Designing a nanobody against a Caldicellulosiruptor regulatory domain protein

The target, a regulatory domain protein from Caldicellulosiruptor: MKKIELLKQDMDKVIKEIFMIAIDILGGPKKLVEYKRLTWLASLMEAIFVIYLHNEENKSADEIAEFLGISSQTAKTILQSKPEYAQMKLENSESSEKTHIAGGIAKIAYKKWKEENEKGSMAV

The starting nanobody, numbered sequentially like the target: QVQLVESGGGLVQAGGSLRLSCAASGIIGGFWRAGWYRQAPGKERELVAGIRSLGGRTYYADSVKGRFTISRDNAKNTVYLQMNSLKPEDTAVYYCAARTMLSDTDLYWGQGTQVTVSS

A model of the two together, with the target as the first chain:
Amino acid sequence: MKKIELLKQDMDKVIKEIFMIAIDILGGPKKLVEYKRLTWLASLMEAIFVIYLHNEENKSADEIAEFLGISSQTAKTILQSKPEYAQMKLENSESSEKTHIAGGIAKIAYKKWKEENEKGSMAV
Amino acid sequence: QVQLVESGGGLVQAGGSLRLSCAASGIIGGFWRAGWYRQAPGKERELVAGIRSLGGRTYYADSVKGRFTISRDNAKNTVYLQMNSLKPEDTAVYYCAARTMLSDTDLYWGQGTQVTVSS
């Protein structure tokens, strides 16, 4: 088994785990339907991939863009996103705003995934 | 704004039971991590029990294992601590603490509820 194929299999599993956390951040499946946010899912998956490749694989925006077949500007925009802004928008959720916050949600989900994989600490 | 409200504390005889509740309001997406800390007079606040959203993992201090059970009801955004076989050493103010699914950095605390176990 080649190292590249093993890393790809691990990556797909991890991306799916982070994606499920992001679904929970948005309030779960029922809230996604209620708030008409199902169209966010494609942007969210893309953003998670970008954040993962940057933080875990140390890829630049240009390298991420090449790897995923997306524009460098898309990767840069995701990497520049603010998780605090996404949190604020969702907490004030009279709006069904979407693409501006996918990167922020992805960063929150990634951080939670990373924390869950830390050993030893049981602090809240 | 997120608020945590504890209830269920009180005075109980050694060997008795209490159930603490921690209800969250203003929360979106539910709890990421939640738990109960306690602080006895003159001592530092200590983690008693914790529960995580991912995988449902629970954690207990050695002093309470087998006697205390943490659980949650996601529909009610509420975390519970069932305390059985209570000992005078369990006397403390119990604090609910939580992080939400949505919050990147914030840790929220309740006001605390007194538990007093008499001999």

All structures and binding effects described here are computed predictions, not measurements.

Introduce W32E/R99L into the starting binder and what you get is a large decline in predicted binding. The binder's Trp32 had rested against target Ile21, Lys112 and Glu116 and hydrogen-bonded to Glu115, while its Arg99 held the backbone of target Val124. The candidate has no reliable pose. Placing an acid beside two glutamates and removing a hydrogen-bond donor could each be costly.

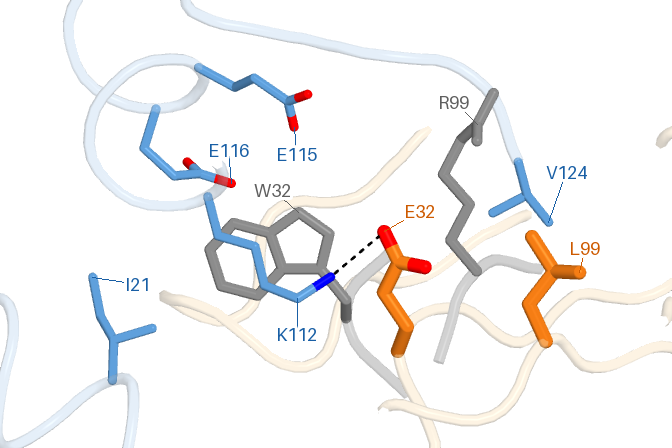
W32E/R99L with target Ile21, Lys112, Glu115, Glu116 and Val124, showing old side chains in gray, new ones in orange and target residues in blue. Dashes in these pictures mark polar contacts in a single prediction; a bond that most other predictions lack is treated as absent in the text.

With L54V/T105G, predicted binding weakens. In the parent, the best design so far, Leu54 in CDR2 lies against target Glu116, and Thr105 in CDR3 grazes target Lys111. The candidate's placement is uncertain. Valine has less reach and glycine may loosen the loop, but their effects cannot be separated.

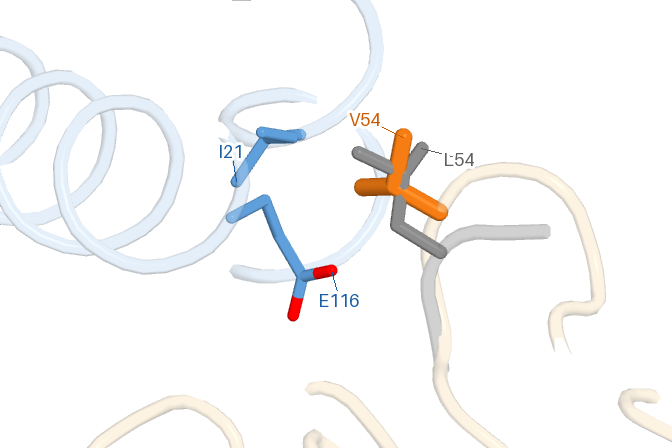
L54V with target Ile21 and Glu116.

If the binder is given L54N alone, it will likely bind about as well as before. Asn54 leaves target Glu116 and only brushes Ile21 and Asp24, while the binder's Arg52 settles against Glu116. Leucine's contact therefore seems replaceable. The starting design remains the parent.

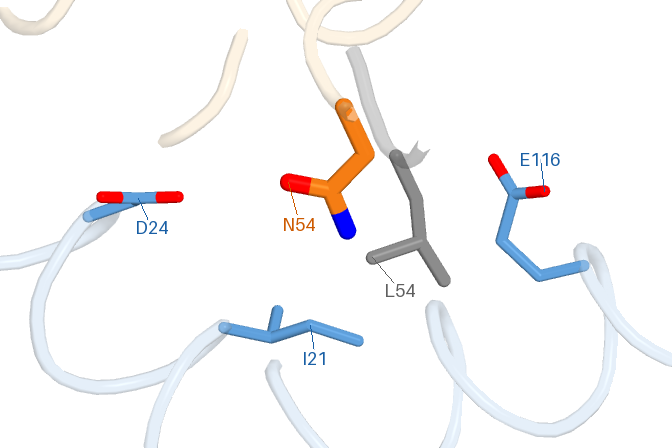
L54N with target Ile21, Asp24 and Glu116.

Introduce R33L/Y59R and the prediction is a decline in binding. The binder's Arg33 in CDR1 and Tyr59 in CDR2 had touched Val124 and Met122 in the target's tail, and no dependable pose remains. Losing a positive charge near the target's glutamates may hurt, as may adding one beside a methionine.

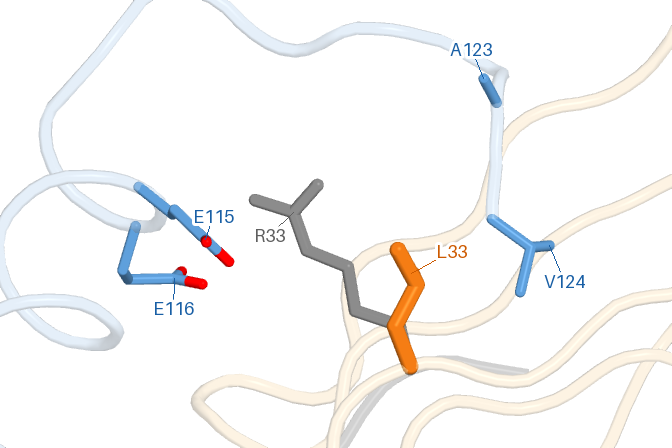
R33L with target Glu115, Glu116, Ala123 and Val124.

With G29K, predicted binding holds steady. Gly29 in CDR1 only skims target Asp24, Ile25 and Gly27, and lysine finds no lasting partner. The binder's Arg52 slips off target Met122 at no evident cost. The mutation is not kept.

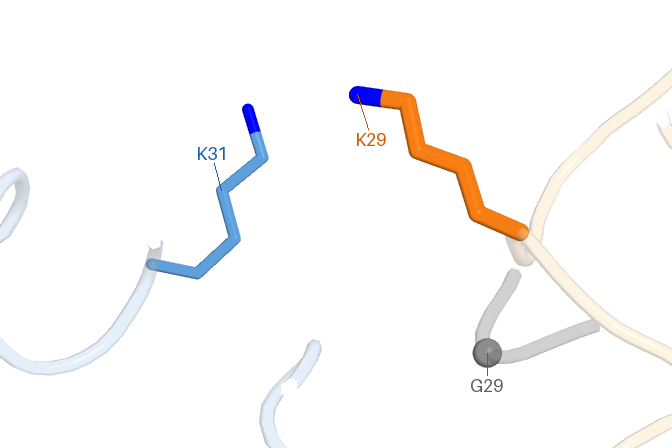
G29K with target Lys31, the old binder laid onto the new pose.

If the binder is given D106E, it will likely bind no differently. Asp106 in CDR3 hardly reaches target Gln87, and the longer glutamate makes no stable contact, so little appears to be at stake. The parent stays.

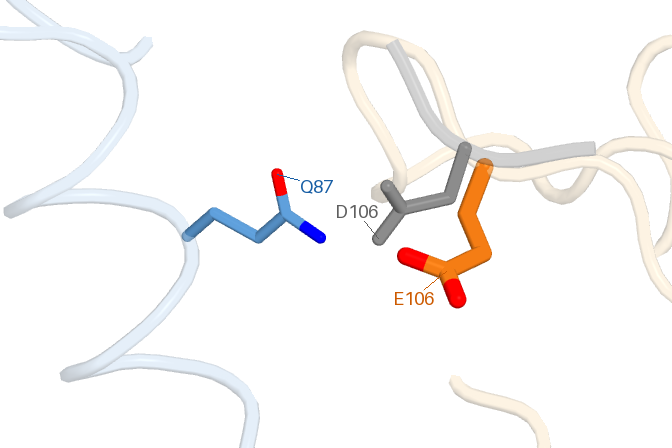
D106E with target Gln87.

Introduce L107I and what you get is an improvement in predicted binding. This CDR3 residue actually eases away from target Val124, as do the binder's Tyr37 and the hydrogen bond from Arg99, and its Ile28 leaves target Glu91. Arg99 now forms a salt bridge with target Glu115, although it also nears the like-charged Lys112. The benefit may thus be indirect, coming through that bridge. This candidate becomes the parent.

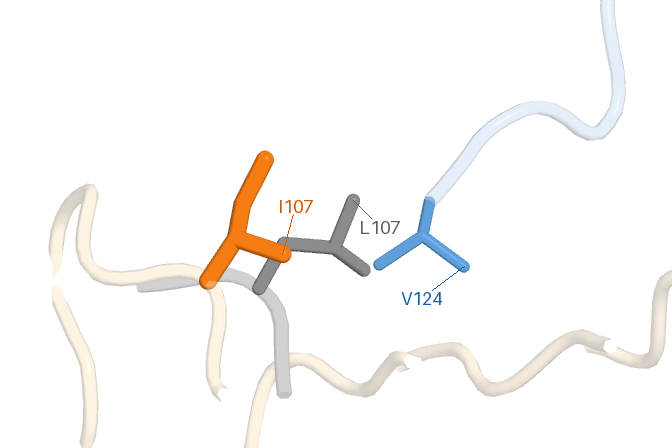
L107I with target Val124.

With Y59L/D104N, predicted binding improves. Leu59 touches target Met122 as tyrosine did. In CDR3, Asp104 had paired with target Lys111 but sat close to the negative Glu84. Asparagine gives up the salt bridge and hydrogen-bonds to Glu84, still lying against Pro83 and Ile108. The binder's Arg33 also gains a hydrogen bond to the backbone of target Glu115. Relief of repulsion is a plausible cause, though neither mutation is tested alone. Both carry forward.

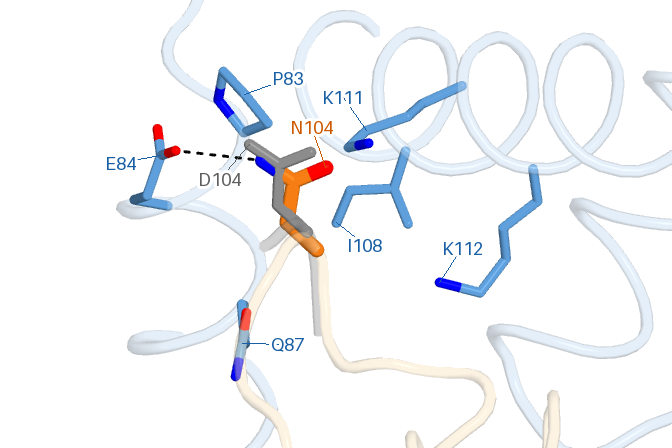
D104N with target Pro83, Glu84, Gln87, Ile108, Lys111 and Lys112.

If the binder is given W32F/N104I, it will likely bind the target better. Phe32 lacks tryptophan's hydrogen bond to target Glu115 but rests against that residue and Lys112. Ile104 trades the hydrogen bond to Glu84 for broader packing across target Pro83, Glu84, Gln87, Ile108 and Lys111, keeping its backbone bond to Gln87. Even charged side chains have nonpolar stems, which may explain why isoleucine fits here. The pair joins the parent.

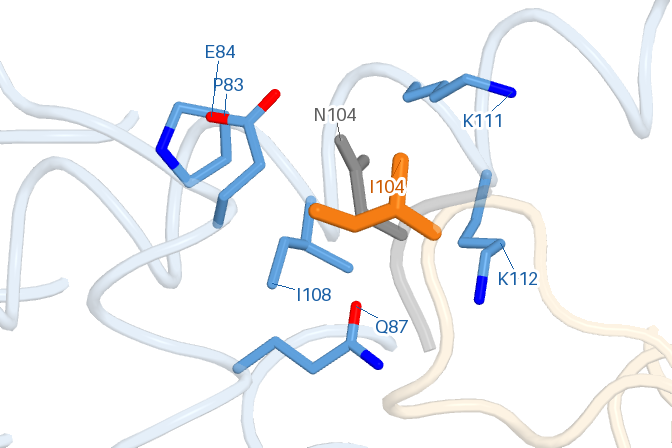
N104I with target Pro83, Glu84, Gln87, Ile108, Lys111 and Lys112.

Introduce L102E and what you get is a steep fall in predicted binding. Leu102 in CDR3 had nestled against target Gln87 and Leu90, and with glutamate the binder has no convincing pose. A charge is probably costly to bury against leucine, especially near target Glu91. The parent keeps Leu102.

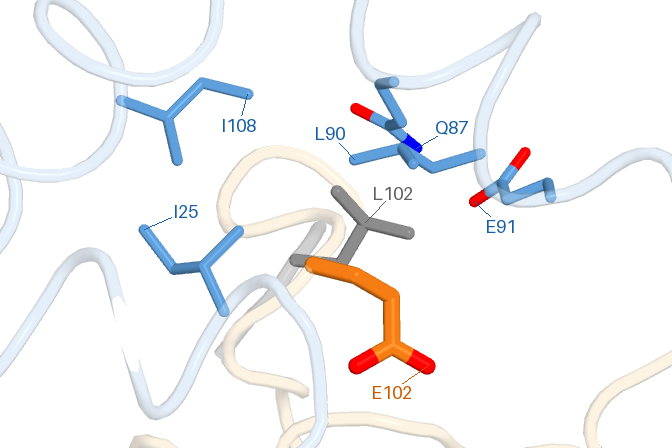
L102E with target Ile25, Gln87, Leu90, Glu91 and Ile108, the candidate laid onto the parent's pose.

With G35A/G55S, binding is predicted to improve. Ala35 in CDR1 only grazes target Val124, as glycine did. In CDR2, Gly55 scarcely met target Glu116, whereas Ser55 hydrogen-bonds to it through both backbone and side chain. A small hydroxyl suits a carboxylate, though replacing either glycine might also steady the binder. Both mutations are kept.

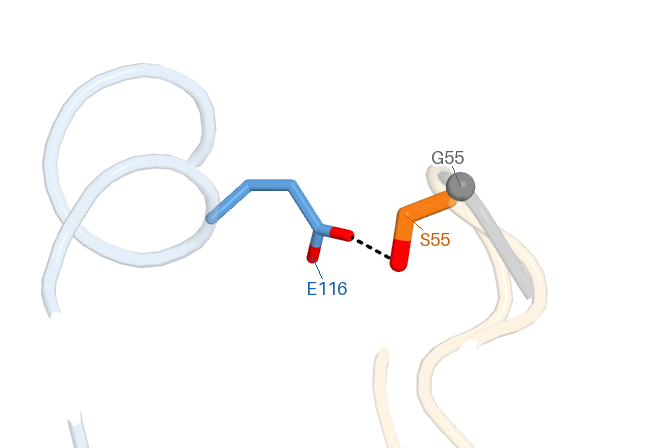
G55S with target Glu116.

If the binder is given L59Y/I107L, restoring two original residues, it will likely bind much the same. Tyr59 recovers the contact with target Met122 that Leu59 has by now lost, and Leu107 touches Val124 as isoleucine now does. The binder's Arg99 loses its bridge to target Glu115 but also escapes Lys111 and Lys112. These effects may cancel, and the parent is unchanged.

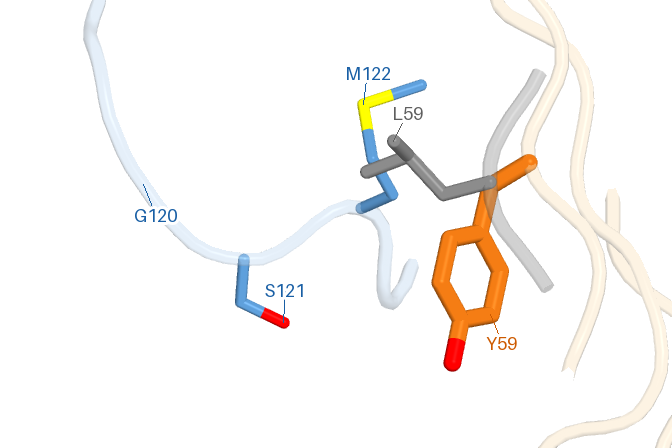
L59Y with target Gly120, Ser121 and Met122.

Introduce G29Y/R33N and the computed result is a large decline in binding. Tyr29 reaches target Ile25, Leu26, Gly27 and Leu90, hydrogen-bonding to Arg37 and the Leu90 backbone. Asn33 still touches target Val124 but loses arginine's bond to the Glu115 backbone, and the binder's Met101 leaves target Ile21. Those losses may outweigh the new contacts, so the parent stands.

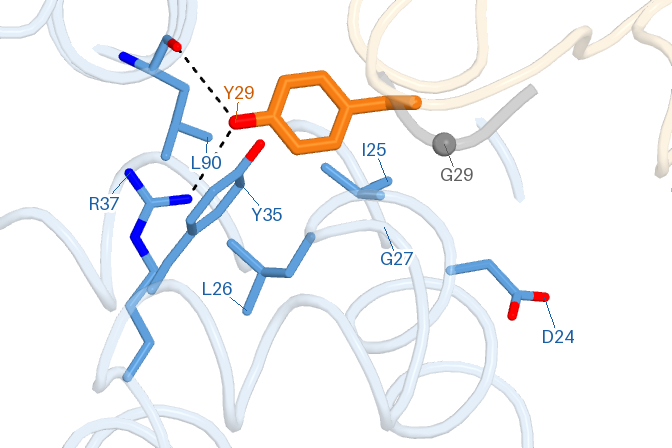
G29Y with target Asp24, Ile25, Leu26, Gly27, Tyr35, Arg37 and Leu90.

With G29R/L102Y, predicted binding weakens sharply. Arg29 hydrogen-bonds to the backbones of target Leu26 and Leu90, and Tyr102 adds Glu91 to leucine's contacts with Gln87 and Leu90. Again the binder's Met101 lifts off target Ile21. Extra bulk may displace CDR3, though lysine was tolerated at 29 earlier, so size there is not the whole explanation. Neither mutation is kept.

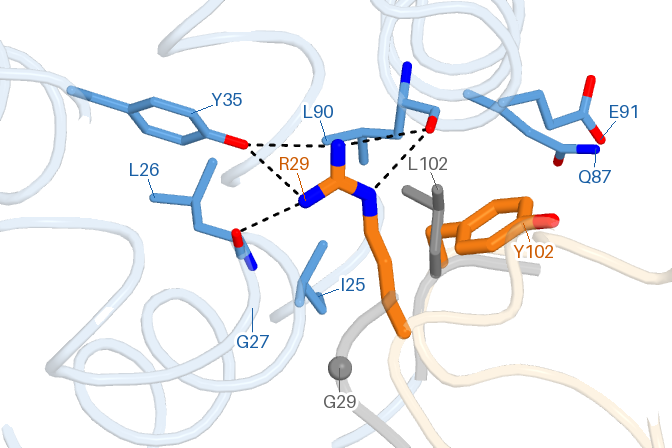
G29R/L102Y with target Ile25, Leu26, Gly27, Tyr35, Gln87, Leu90 and Glu91.

If the binder is given L102I/I104R, it will likely bind far worse. Ile102 keeps target Gln87 and Leu90 and adds Ile25 and Glu91. Arg104 retains most of isoleucine's contacts but loses target Lys111, whose charge it shares. Repulsion or the altered branching at 102 could contribute, but the contacts do not explain so large a drop.

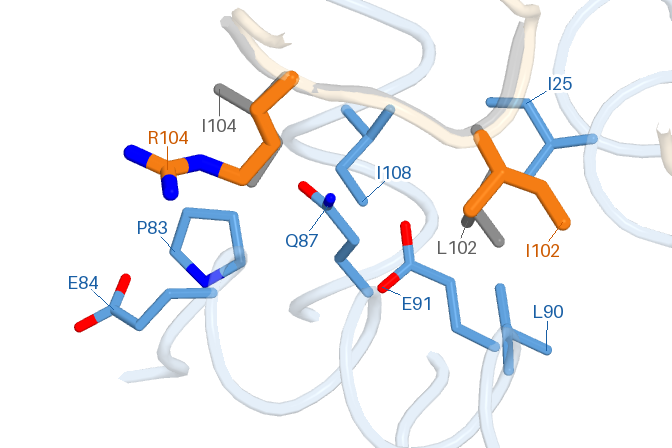
L102I/I104R with target Ile25, Pro83, Glu84, Gln87, Leu90, Glu91 and Ile108.

The best design carries W32F/G35A/G55S/Y59L/D104I/L107I. It has a confidently modelled interface and is predicted to bind far better than the starting nanobody.

Its sequence: QVQLVESGGGLVQAGGSLRLSCAASGIIGGFFRAAWYRQAPGKERELVAGIRSLSGRTLYADSVKGRFTISRDNAKNTVYLQMNSLKPEDTAVYYCAARTMLSITDIYWGQGTQVTVSS

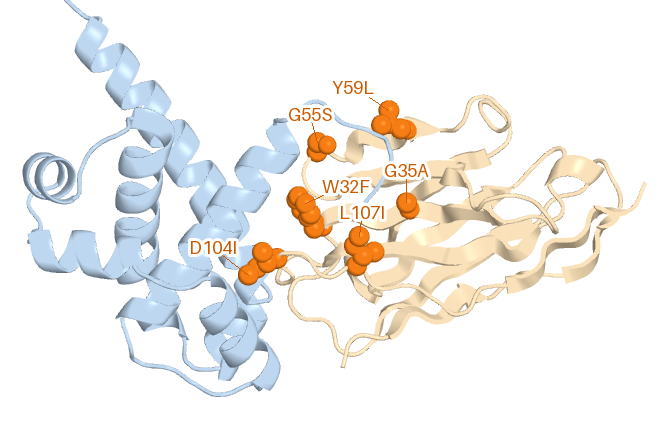
The final complex, with the target pale blue, the binder pale orange and the side chains that differ from the start as orange spheres.

The predictions favor a binder whose CDR3 lays nonpolar side chains on the target's helices: Met101 on Ile21 and Ile25, Leu102 on Gln87 and Leu90, and Ile104 between Pro83 and Ile108. Backbone hydrogen bonds to target Lys112 and Gln87 accompany this packing. Around target Lys112, Glu115 and Glu116, the favored designs offer an aromatic ring at binder position 32, arginines at 33, 52 and 99, and a small hydrogen-bond donor at 55. Binder positions 29, 54, 59, 106 and 107 each tolerate some change.

Above all, the predictions argue against an acid at binder position 102. Every other replacement of Leu102 also fares poorly, as do candidates that remove Arg33 or Arg99, put glutamate at 32 or put arginine at 104, although each of these comes with a second mutation. Added contacts at the edge appear to be a poor trade when Met101 loses its hold on target Ile21.